# Antibody Fv variants against a Streptomyces cellulose binding domain-containing protein

Target sequence: MTGLTAGTAYTFAVYARDAAGNRSPRSAPVNITTEDTPGGTCSVVHRATNEWPGGFQGEIVIRNTGTTAVNGWTLAFAFADGQTITNMWGGTPTQTGADVRVAAASYTAGIPAGGSVTVGFIGSKGATNTAPTAFTLNGGTCAAA

Starting Fv: VH: QVQLQQPGTDLVKPGASVKLSCKASGYISSSSNFHWVKQRPGQGLEWIGNIYLLYGETNQNEKFKNKATLTVDKSSSTAYMHLSSLTSEDSAVYYCAIYRFPSTYWGQGTTLTVSS VL: DIVMTQSQKFMSTSVGDRVSVTCKASQNVKNFVAWYQQKPGQSPKALIYSASYRYSGVPDRFTGSGSGTDFTLTISDVQSEDLTEYFCEQLFKFPYTFGGGTKLEIK

Predicted complex (target, then binder):
């Protein structure tokens, strides 16, 4: 009953875009079951921008697809190939095994309506470097690019 | 790096329509948002709306909902704005932009002149 | 719609001075204000986001401050290339809205 209170009034535009939301990459959704599960008000893409033996540089772009600004965020995702984050800018990572949570830096904490922020990092890897595709932002499931 | 490429000028007659383009070059995610902004000579900037590259969803300033129609072509990473029923009030520079911190990208703008 | 007001359309200054451009929002936009510089015939150049953070490559002489409804762009040690026009924009919610602009001129 209460999960739709502050700031969620604008999610209907994202909801209309996510008419096929049962296919969106997911970590845990914000609310577990709605019949027409809307996509989140976020879209996140992760890519390796440079790679070398044992390491890589990553870039994560977090987009606010809602109609009002996001003020403060926590991003969550998981690595598939044992990657670890060794250094990050634009956010503060906490990693437990494969699971990563990124808290916003002060200078990235605001994401304007229809805007985005970028988080960069250096990671370690083995032979494979599969990019994460399932993200949550503040507990809400984000669309993958 | 991303660059947004717009044609420099367009000259059209009153009552006609025009389709302005904004092509992104360089790497751009399919989740990118293209924003359109109008600037009349000697006047401020007005946000027209945005369009999401992946599924073409839009948010539009109510002032422009009957003037501007936004579309995208995913395969060419190009956003389009169709302006209809042109009048002298539509003569302006039209910018496209992608808001991404800490590097926001703006096109050079298309100068549209509506003249008989 | 949120109205962004830049009350001074023109400001006179000299190279080496410190000048402040102000912007007032008609309602609380928290820190979701950006500042732009625009030279004649050019697109806007982004200077400041989230009220106080510089975009990459923007000189340290540009600083932004404020929150809520009152915002300021301060230019210290004004350079000749800074004598141009500045706009604020709120990005708190759609529709985005811009201030009317403030043009810095030589004194």
């Amino acid at each position: 009953m209460t999960g739709l209170t502050a700031g969620t009034a604008y999610t209907f535009a994202v909801y209309a875009r996510d008419a096929a939301g049962n296919r969106s990459p997911r970590s845990a959704p914000v609310n577990i079951t709605t019949e027409d599960t809307p996509g989140g008000t976020c879209s996140v893409v992760h890519r390796a921008t440079n790679e070398w033996p044992g390491g890589f540089q990553g870039e994560i772009v977090i987009r606010n697809t809602g109609t009002t600004a996001v003020n403060g965020w926590t991003l969550a995702f998981a690595f598939a190939d044992g990657q670890t984050i060794t250094n990050m800018w634009g956010g503060t990572p906490t990693q437990t095994g494969a699971d990563v949570r990124v808290a916003a830096a002060s200078y990235t904490a605001g994401i304007p309506a229809g805007g985005s922020v970028t988080v960069g990092f250096i990671g370690s890897k083995g032979a494979t470097n599969t990019a994460p595709t399932a993200f949550t932002l503040n507990g809400g499931t984000c669309a993958a690019a | 790096q991303v660059q947004l490429q717009q044609p420099g000028t367009d000259l059209v007659k009153p009552g006609a329509s025009v389709k302005l383009s904004c092509k992104a070059s360089g790497y751009i995610s399919s989740s990118s948002n293209f924003h359109w902004v109008k600037q009349r000579p000697g006047q401020g900037l007005e946000w027209i709306g945005n369009i999401y590259l992946l599924y073409g969803e839009t948010n539009q300033n109510e002032k422009f909902k009957n003037k501007a129609t936004l579309t995208v072509d995913k395969s060419s990473s190009t956003a389009y704005m169709h302006l209809s029923s042109l009048t002298s009030e539509d003569s302006a520079v039209y910018y496209c932009a992608i808001y991404r911190f800490p590097s926001t990208y703006w096109g050079q703008g298309t100068t549209l002149t509506v003249s008989s | 719609d949120i109205v962004m007001t830049q009350s001074q359309k023109f400001m006179s200054t000299s190279v080496g001075d410190r000048v402040s451009v102000t912007c007032k929002a008609s309602q609380n936009v928290k820190n979701f204000v950006a500042w732009y510089q625009q030279k004649p015939g050019q697109s806007p150049k982004a200077l400041i986001y989230s009220a106080s953070y510089r975009y990459s490559g923007v000189p340290d002489r540009f600083t932004g401050s404020g929150s809520g409804t009152d915002f300021t762009l301060t230019i210290s040690d004004v350079q000749s290339e800074d004598l141009t026009e500045y706009f604020c924009e709120q990005l708190f919610k759609f529709p985005y809205t811009f201030g009317g602009g403030t043009k810095l001129e030589i004194k």

The target was a cellulose binding domain-containing protein from Streptomyces. In the starting complex, the heavy chain lay against target strand residues Arg47, Arg63 and Ser116 to Thr118, while the light chain covered the target loops from Thr67 to Asn71 and Ser106 to Ala113. Residues are numbered sequentially along each chain.

All structures and binding outcomes were computed rather than measured, and reflect a model's assessment of each interface. Each mutant was built from and compared with the reference, the leading design at that point.

## 1. Light-chain L91Y

Light-chain Leu91, in CDR-L3, rested against target Pro112 and shared a backbone hydrogen bond with target Ala113. Predicted binding under L91Y was impaired, and the starting design remained the reference. The mutant could not be placed reliably on the target. A tyrosine ring may have been too bulky for such a close approach to the loop.

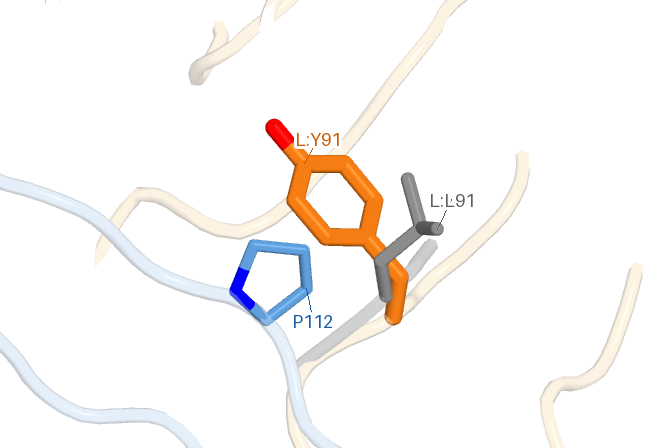
Light-chain L91Y beside target Pro112, with the old side chain gray, the new one orange and the target blue. Throughout, dashed lines are the polar contacts of just the one model drawn; the text goes by what most predictions agree on, which may be fewer bonds.

## 2. Heavy-chain Y52H

Heavy-chain Tyr52, in CDR-H2, leaned on target Thr65. Y52H was predicted to make the Fv hold the target less tightly, and it was set aside. No dependable binding geometry emerged, so the reason is uncertain, but histidine's smaller, more polar ring may have covered the threonine poorly.

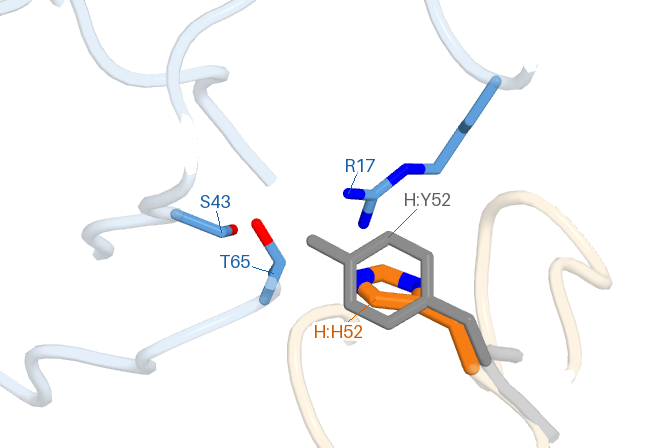
Heavy-chain Y52H, laid onto the reference pose, with target Arg17, Ser43 and Thr65.

## 3. Heavy-chain R100E

Heavy-chain Arg100, in CDR-H3, only grazed target Val61, Ser116 and Thr118. The R100E variant was modelled to bind far better and became the reference.

Glu100 formed a salt bridge with target Arg63, and heavy-chain Tyr99 gained a backbone hydrogen bond to the same arginine. Reversing the charge probably turned an unfavorable pairing of positive side chains into an attractive one. This evidently outweighed the loss of contacts from heavy-chain Phe101 to target Val117 and Thr118, and from light-chain Tyr49 to target Tyr107.

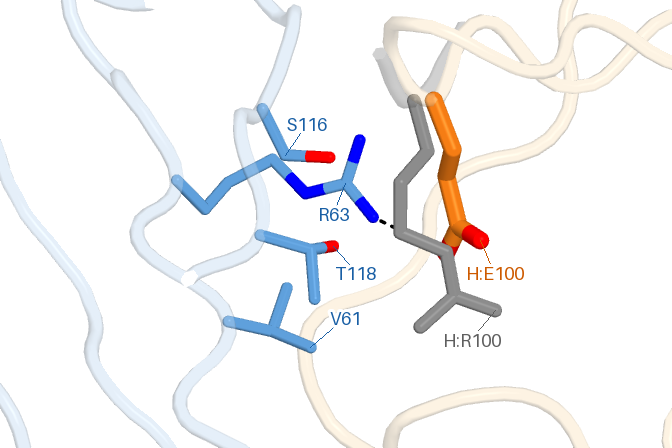
Heavy-chain R100E with target Val61, Arg63, Ser116 and Thr118.

## 4. Light-chain F92Y

Light-chain Phe92, in CDR-L3, touched target Thr68 and Ala69 and made a backbone hydrogen bond with the latter. For F92Y, the model expected binding to hold roughly steady, and the edit was not kept. Tyr92 retained the bond and the packing at Ala69, though not the Thr68 contact. The added hydroxyl found no partner, suggesting that it contributed little.

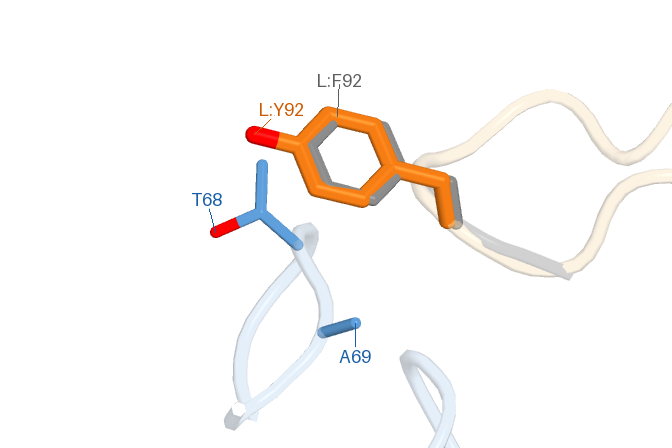
Light-chain F92Y with target Thr68 and Ala69.

## 5. Heavy-chain N33Y

Heavy-chain Asn33, in CDR-H1, hydrogen-bonded to the backbone of target Gly114. Computed binding under N33Y was severely impaired, and the edit was dropped. The model found no convincing placement for this mutant. A large ring probably could not fit where the short amide had met the target backbone.

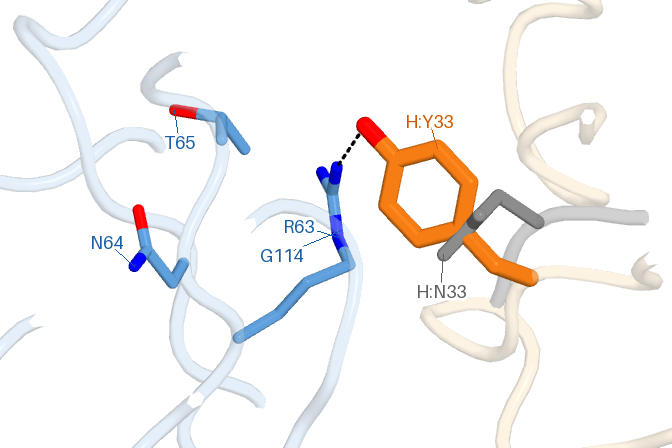
Heavy-chain N33Y with target Arg63, Asn64, Thr65 and Gly114.

## 6. Heavy-chain S29R

Heavy-chain Ser29, in CDR-H1, sat against target Val61. S29R was expected to loosen the Fv's grip on the target, so the reference stood. Arg29 kept the Val61 contact and added a salt bridge with target Glu59, so the contacts did not explain the decline. A new charge pair was evidently no guarantee of a better prediction.

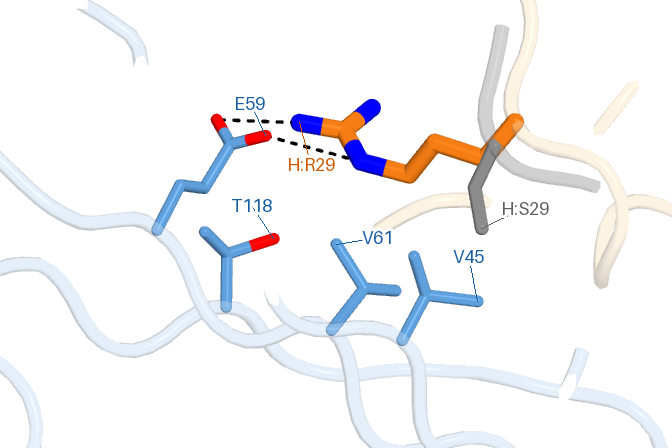
Heavy-chain S29R with target Val45, Glu59, Val61 and Thr118.

## 7. Light-chain F94I

Light-chain Phe94, in CDR-L3, lay across target Thr67 and Ala113 and formed a backbone hydrogen bond with Thr67. The F94I variant was predicted to bind far worse and was discarded.

Ile94 kept the bond and the Ala113 contact but no longer packed against Thr67. Heavy-chain Ser31 and Ser32 lost their hydrogen bonds to target Arg63, and heavy-chain Ser29 left target Val61. New links from heavy-chain Glu57 to Arg63 and heavy-chain Tyr52 to target Gly114 did not compensate. The flat ring may have seated the Fv in a way that a branched side chain could not.

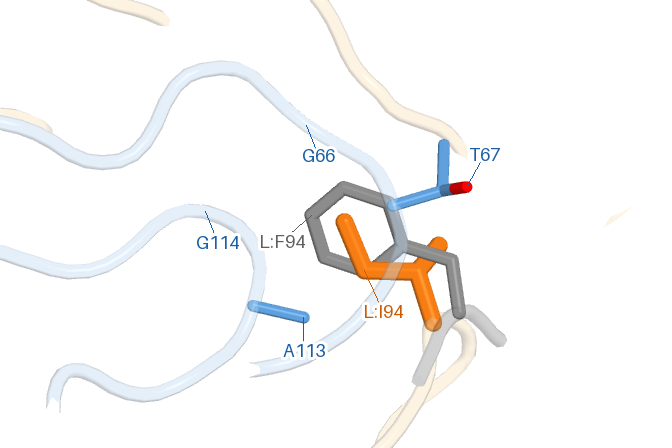
Light-chain F94I with target Gly66, Thr67, Ala113 and Gly114.

## 8. Light-chain F32L

Light-chain Phe32, in CDR-L1, spanned target Ala69, Asn71, Gly110, Ile111 and Pro112. For F32L, the model expected binding to fall sharply, and the edit was not adopted.

Leu32 no longer reached Asn71 or Ile111, and the Fv shifted. Heavy-chain Tyr27, Ser29 and Tyr99 lost interactions with target Arg47, Val61 and Arg63, respectively. The broad aromatic face probably braced the Fv across both target loops.

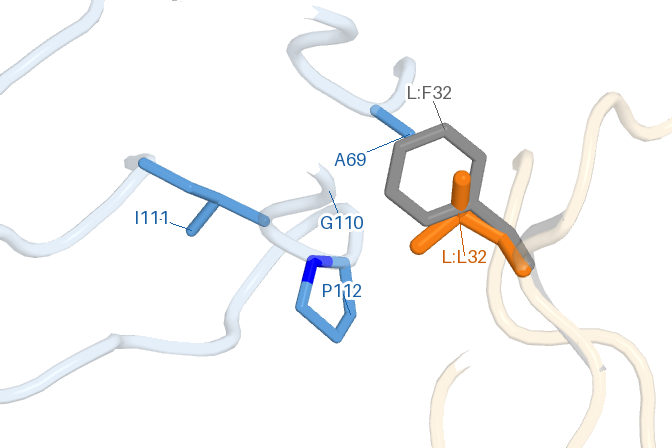
Light-chain F32L, with the reference laid onto the new pose, beside target Ala69, Gly110, Ile111 and Pro112.

## 9. Heavy-chain Y27E

Heavy-chain Tyr27, in CDR-H1, packed against target Arg47 and hydrogen-bonded to it. Predicted binding under Y27E was greatly impaired, leaving the reference unchanged.

Despite its complementary charge, Glu27 made no lasting contact with the target. The links from heavy-chain Ser29 to target Val61 and heavy-chain Tyr99 to target Arg63 also disappeared, although heavy-chain Ser31 gained a bond to Arg63. Glutamate probably lacked the reach and flat surface with which tyrosine had engaged Arg47.

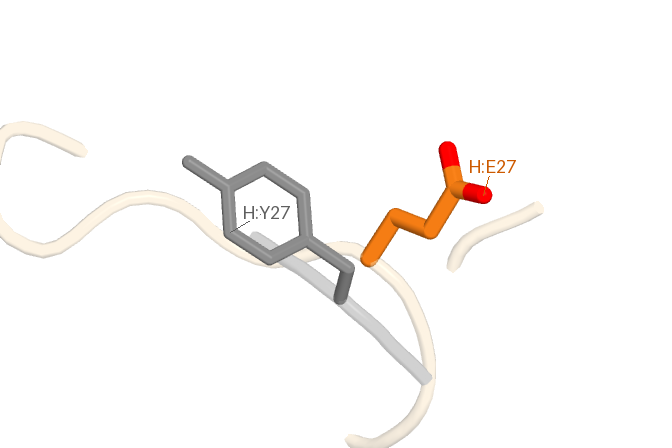
Heavy-chain Y27E, with the reference laid onto the new pose and no target residue near enough to be drawn.

## 10. Light-chain F94M

This edit returned to light-chain Phe94 and its contacts with target Thr67 and Ala113. F94M was predicted to make the Fv bind less tightly, and it was not retained. Met94 preserved the local packing and backbone bond, but heavy-chain Tyr99 lost its bond to target Arg63. Flexible methionine may have imitated the ring better than isoleucine did, without supporting the Fv as firmly as phenylalanine.

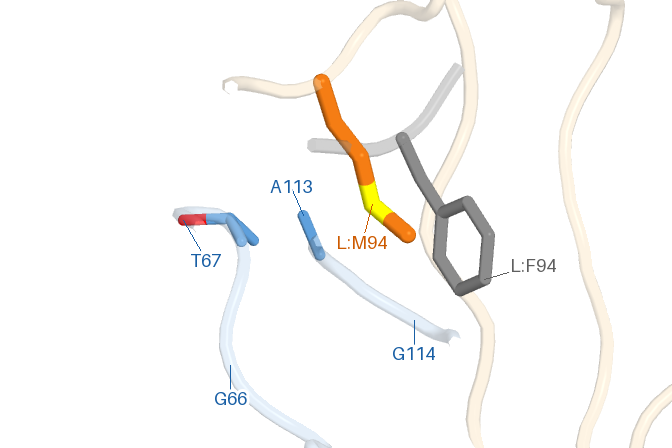
Light-chain F94M with target Gly66, Thr67, Ala113 and Gly114.

## 11. Heavy-chain N33Q

This edit lengthened heavy-chain Asn33, which bonded to the backbone of target Gly114, by a methylene group. The N33Q variant bound worse in the model and was set aside.

Gln33 still touched Gly114 but bonded instead to the backbone of target Asn64, and the pose moved. Heavy-chain Phe101 traded target Pro112 for Tyr107, Thr108 and Val117, while heavy-chain Ser29 and Tyr99 lost their links to target Val61 and Arg63. Taken with N33Y, this suggested little room for a side chain larger than asparagine.

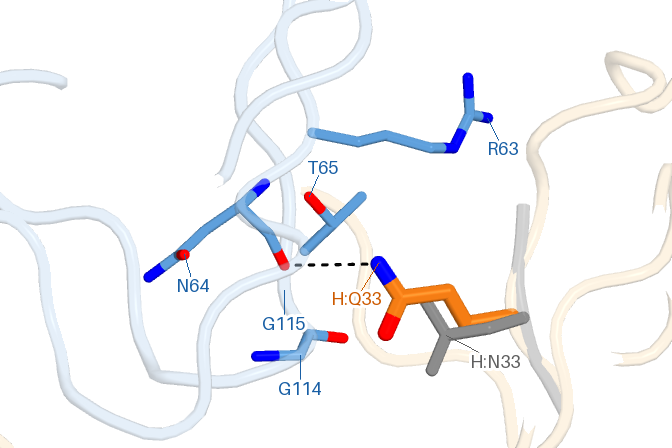
Heavy-chain N33Q, with the reference laid onto the new pose, near target Arg63, Asn64, Thr65, Gly114 and Gly115.

## 12. Light-chain F94Y

Here a hydroxyl was added to light-chain Phe94, the ring against target Thr67 and Ala113. For F94Y, the model expected binding to fall steeply, and the reference stood.

Tyr94 kept the original contacts and, like heavy-chain His35, gained a hydrogen bond to the backbone of target Gly114. However, light-chain Leu91 lost its backbone bond with Ala113, and heavy-chain Ser29 and Tyr99 lost their links to target Val61 and Arg63. Accommodating the hydroxyl may have displaced these partners. Across the substitutions tried, position 94 appeared to need phenylalanine's particular shape, beyond hydrophobicity or aromaticity alone.

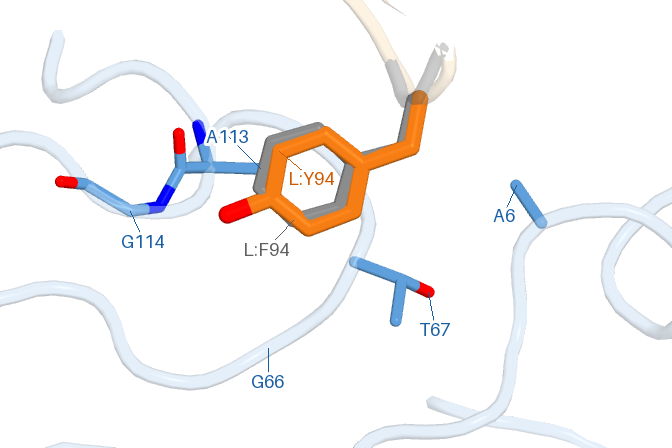
Light-chain F94Y with target Ala6, Gly66, Thr67, Ala113 and Gly114.

## 13. Heavy-chain S32H

Heavy-chain Ser32, in CDR-H1, hydrogen-bonded to target Arg63. Modelled binding under S32H was strongly impaired, and the edit was dropped.

His32 both bonded to and pressed against Arg63, and heavy-chain Ser31 and His35 gained hydrogen bonds to the target. Yet heavy-chain Tyr99 lost its bond to Arg63, and heavy-chain Ser29 left target Val61. The larger ring may have crowded the arrangement around the arginine.

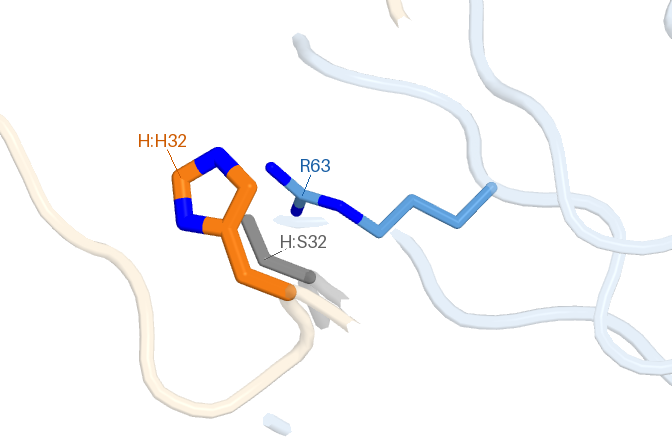
Heavy-chain S32H with target Arg63.

## 14. Heavy-chain P102F

Heavy-chain Pro102, in CDR-H3, had no persistent contact with the target. P102F was predicted to make the Fv bind more tightly, and this mutant became the reference.

Phe102 made no stable contact either, but heavy-chain Glu100 gained a hydrogen bond to target Ser116, and heavy-chain Ser31 settled against target Arg63. Heavy-chain Phe101 gave up its target Pro112 contact and Ser116 backbone bond and met target Tyr107. The benefit was probably indirect, with removal of the rigid proline or addition of the ring reshaping CDR-H3.

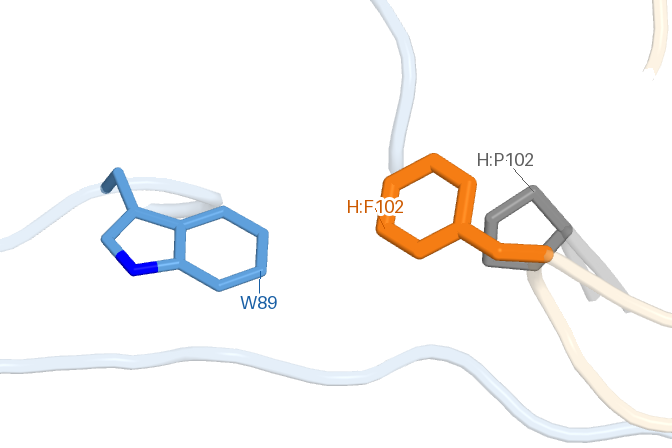
Heavy-chain P102F, with the reference laid onto the new pose, near target Trp89.

## Final design and requirements of the site

The best design overall carried heavy-chain R100E/P102F. It had a confidently modelled interface and was predicted to bind far better than the starting Fv.

Final Fv: VH: QVQLQQPGTDLVKPGASVKLSCKASGYISSSSNFHWVKQRPGQGLEWIGNIYLLYGETNQNEKFKNKATLTVDKSSSTAYMHLSSLTSEDSAVYYCAIYEFFSTYWGQGTTLTVSS VL: DIVMTQSQKFMSTSVGDRVSVTCKASQNVKNFVAWYQQKPGQSPKALIYSASYRYSGVPDRFTGSGSGTDFTLTISDVQSEDLTEYFCEQLFKFPYTFGGGTKLEIK

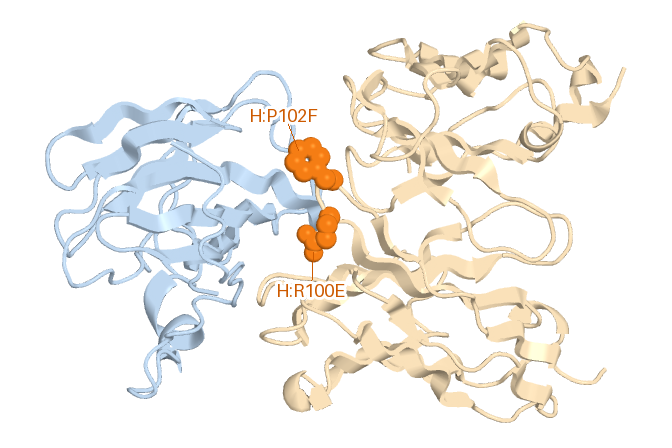
The final complex, with the target pale blue, the Fv pale orange and the side chains changed by heavy-chain R100E/P102F as orange spheres.

The predictions favored a polar network around target Arg63: an acidic side chain at heavy-chain position 100, a small serine at 32, and backbone bonds from heavy-chain Ser31 and Tyr99. Nearby, they favored the short amide of heavy-chain Asn33 against target Gly114, and phenylalanine over proline at heavy-chain 102.

Around this network, the model preferred aromatic side chains: heavy-chain Tyr27 at target Arg47, heavy-chain Tyr52 at target Thr65, light-chain Phe32 across target Ala69 and Pro112, and light-chain Phe94 at target Thr67 and Ala113. Light-chain 91 favored leucine over tyrosine, whereas light-chain 92 accepted phenylalanine or tyrosine.

The predictions argued against arginine at heavy-chain 29 or 100, added bulk at heavy-chain 32 or 33, and every tested replacement of light-chain Phe94. An extra hydrogen bond or salt bridge often failed to improve predicted binding, especially when existing bonds to target Arg63 were lost.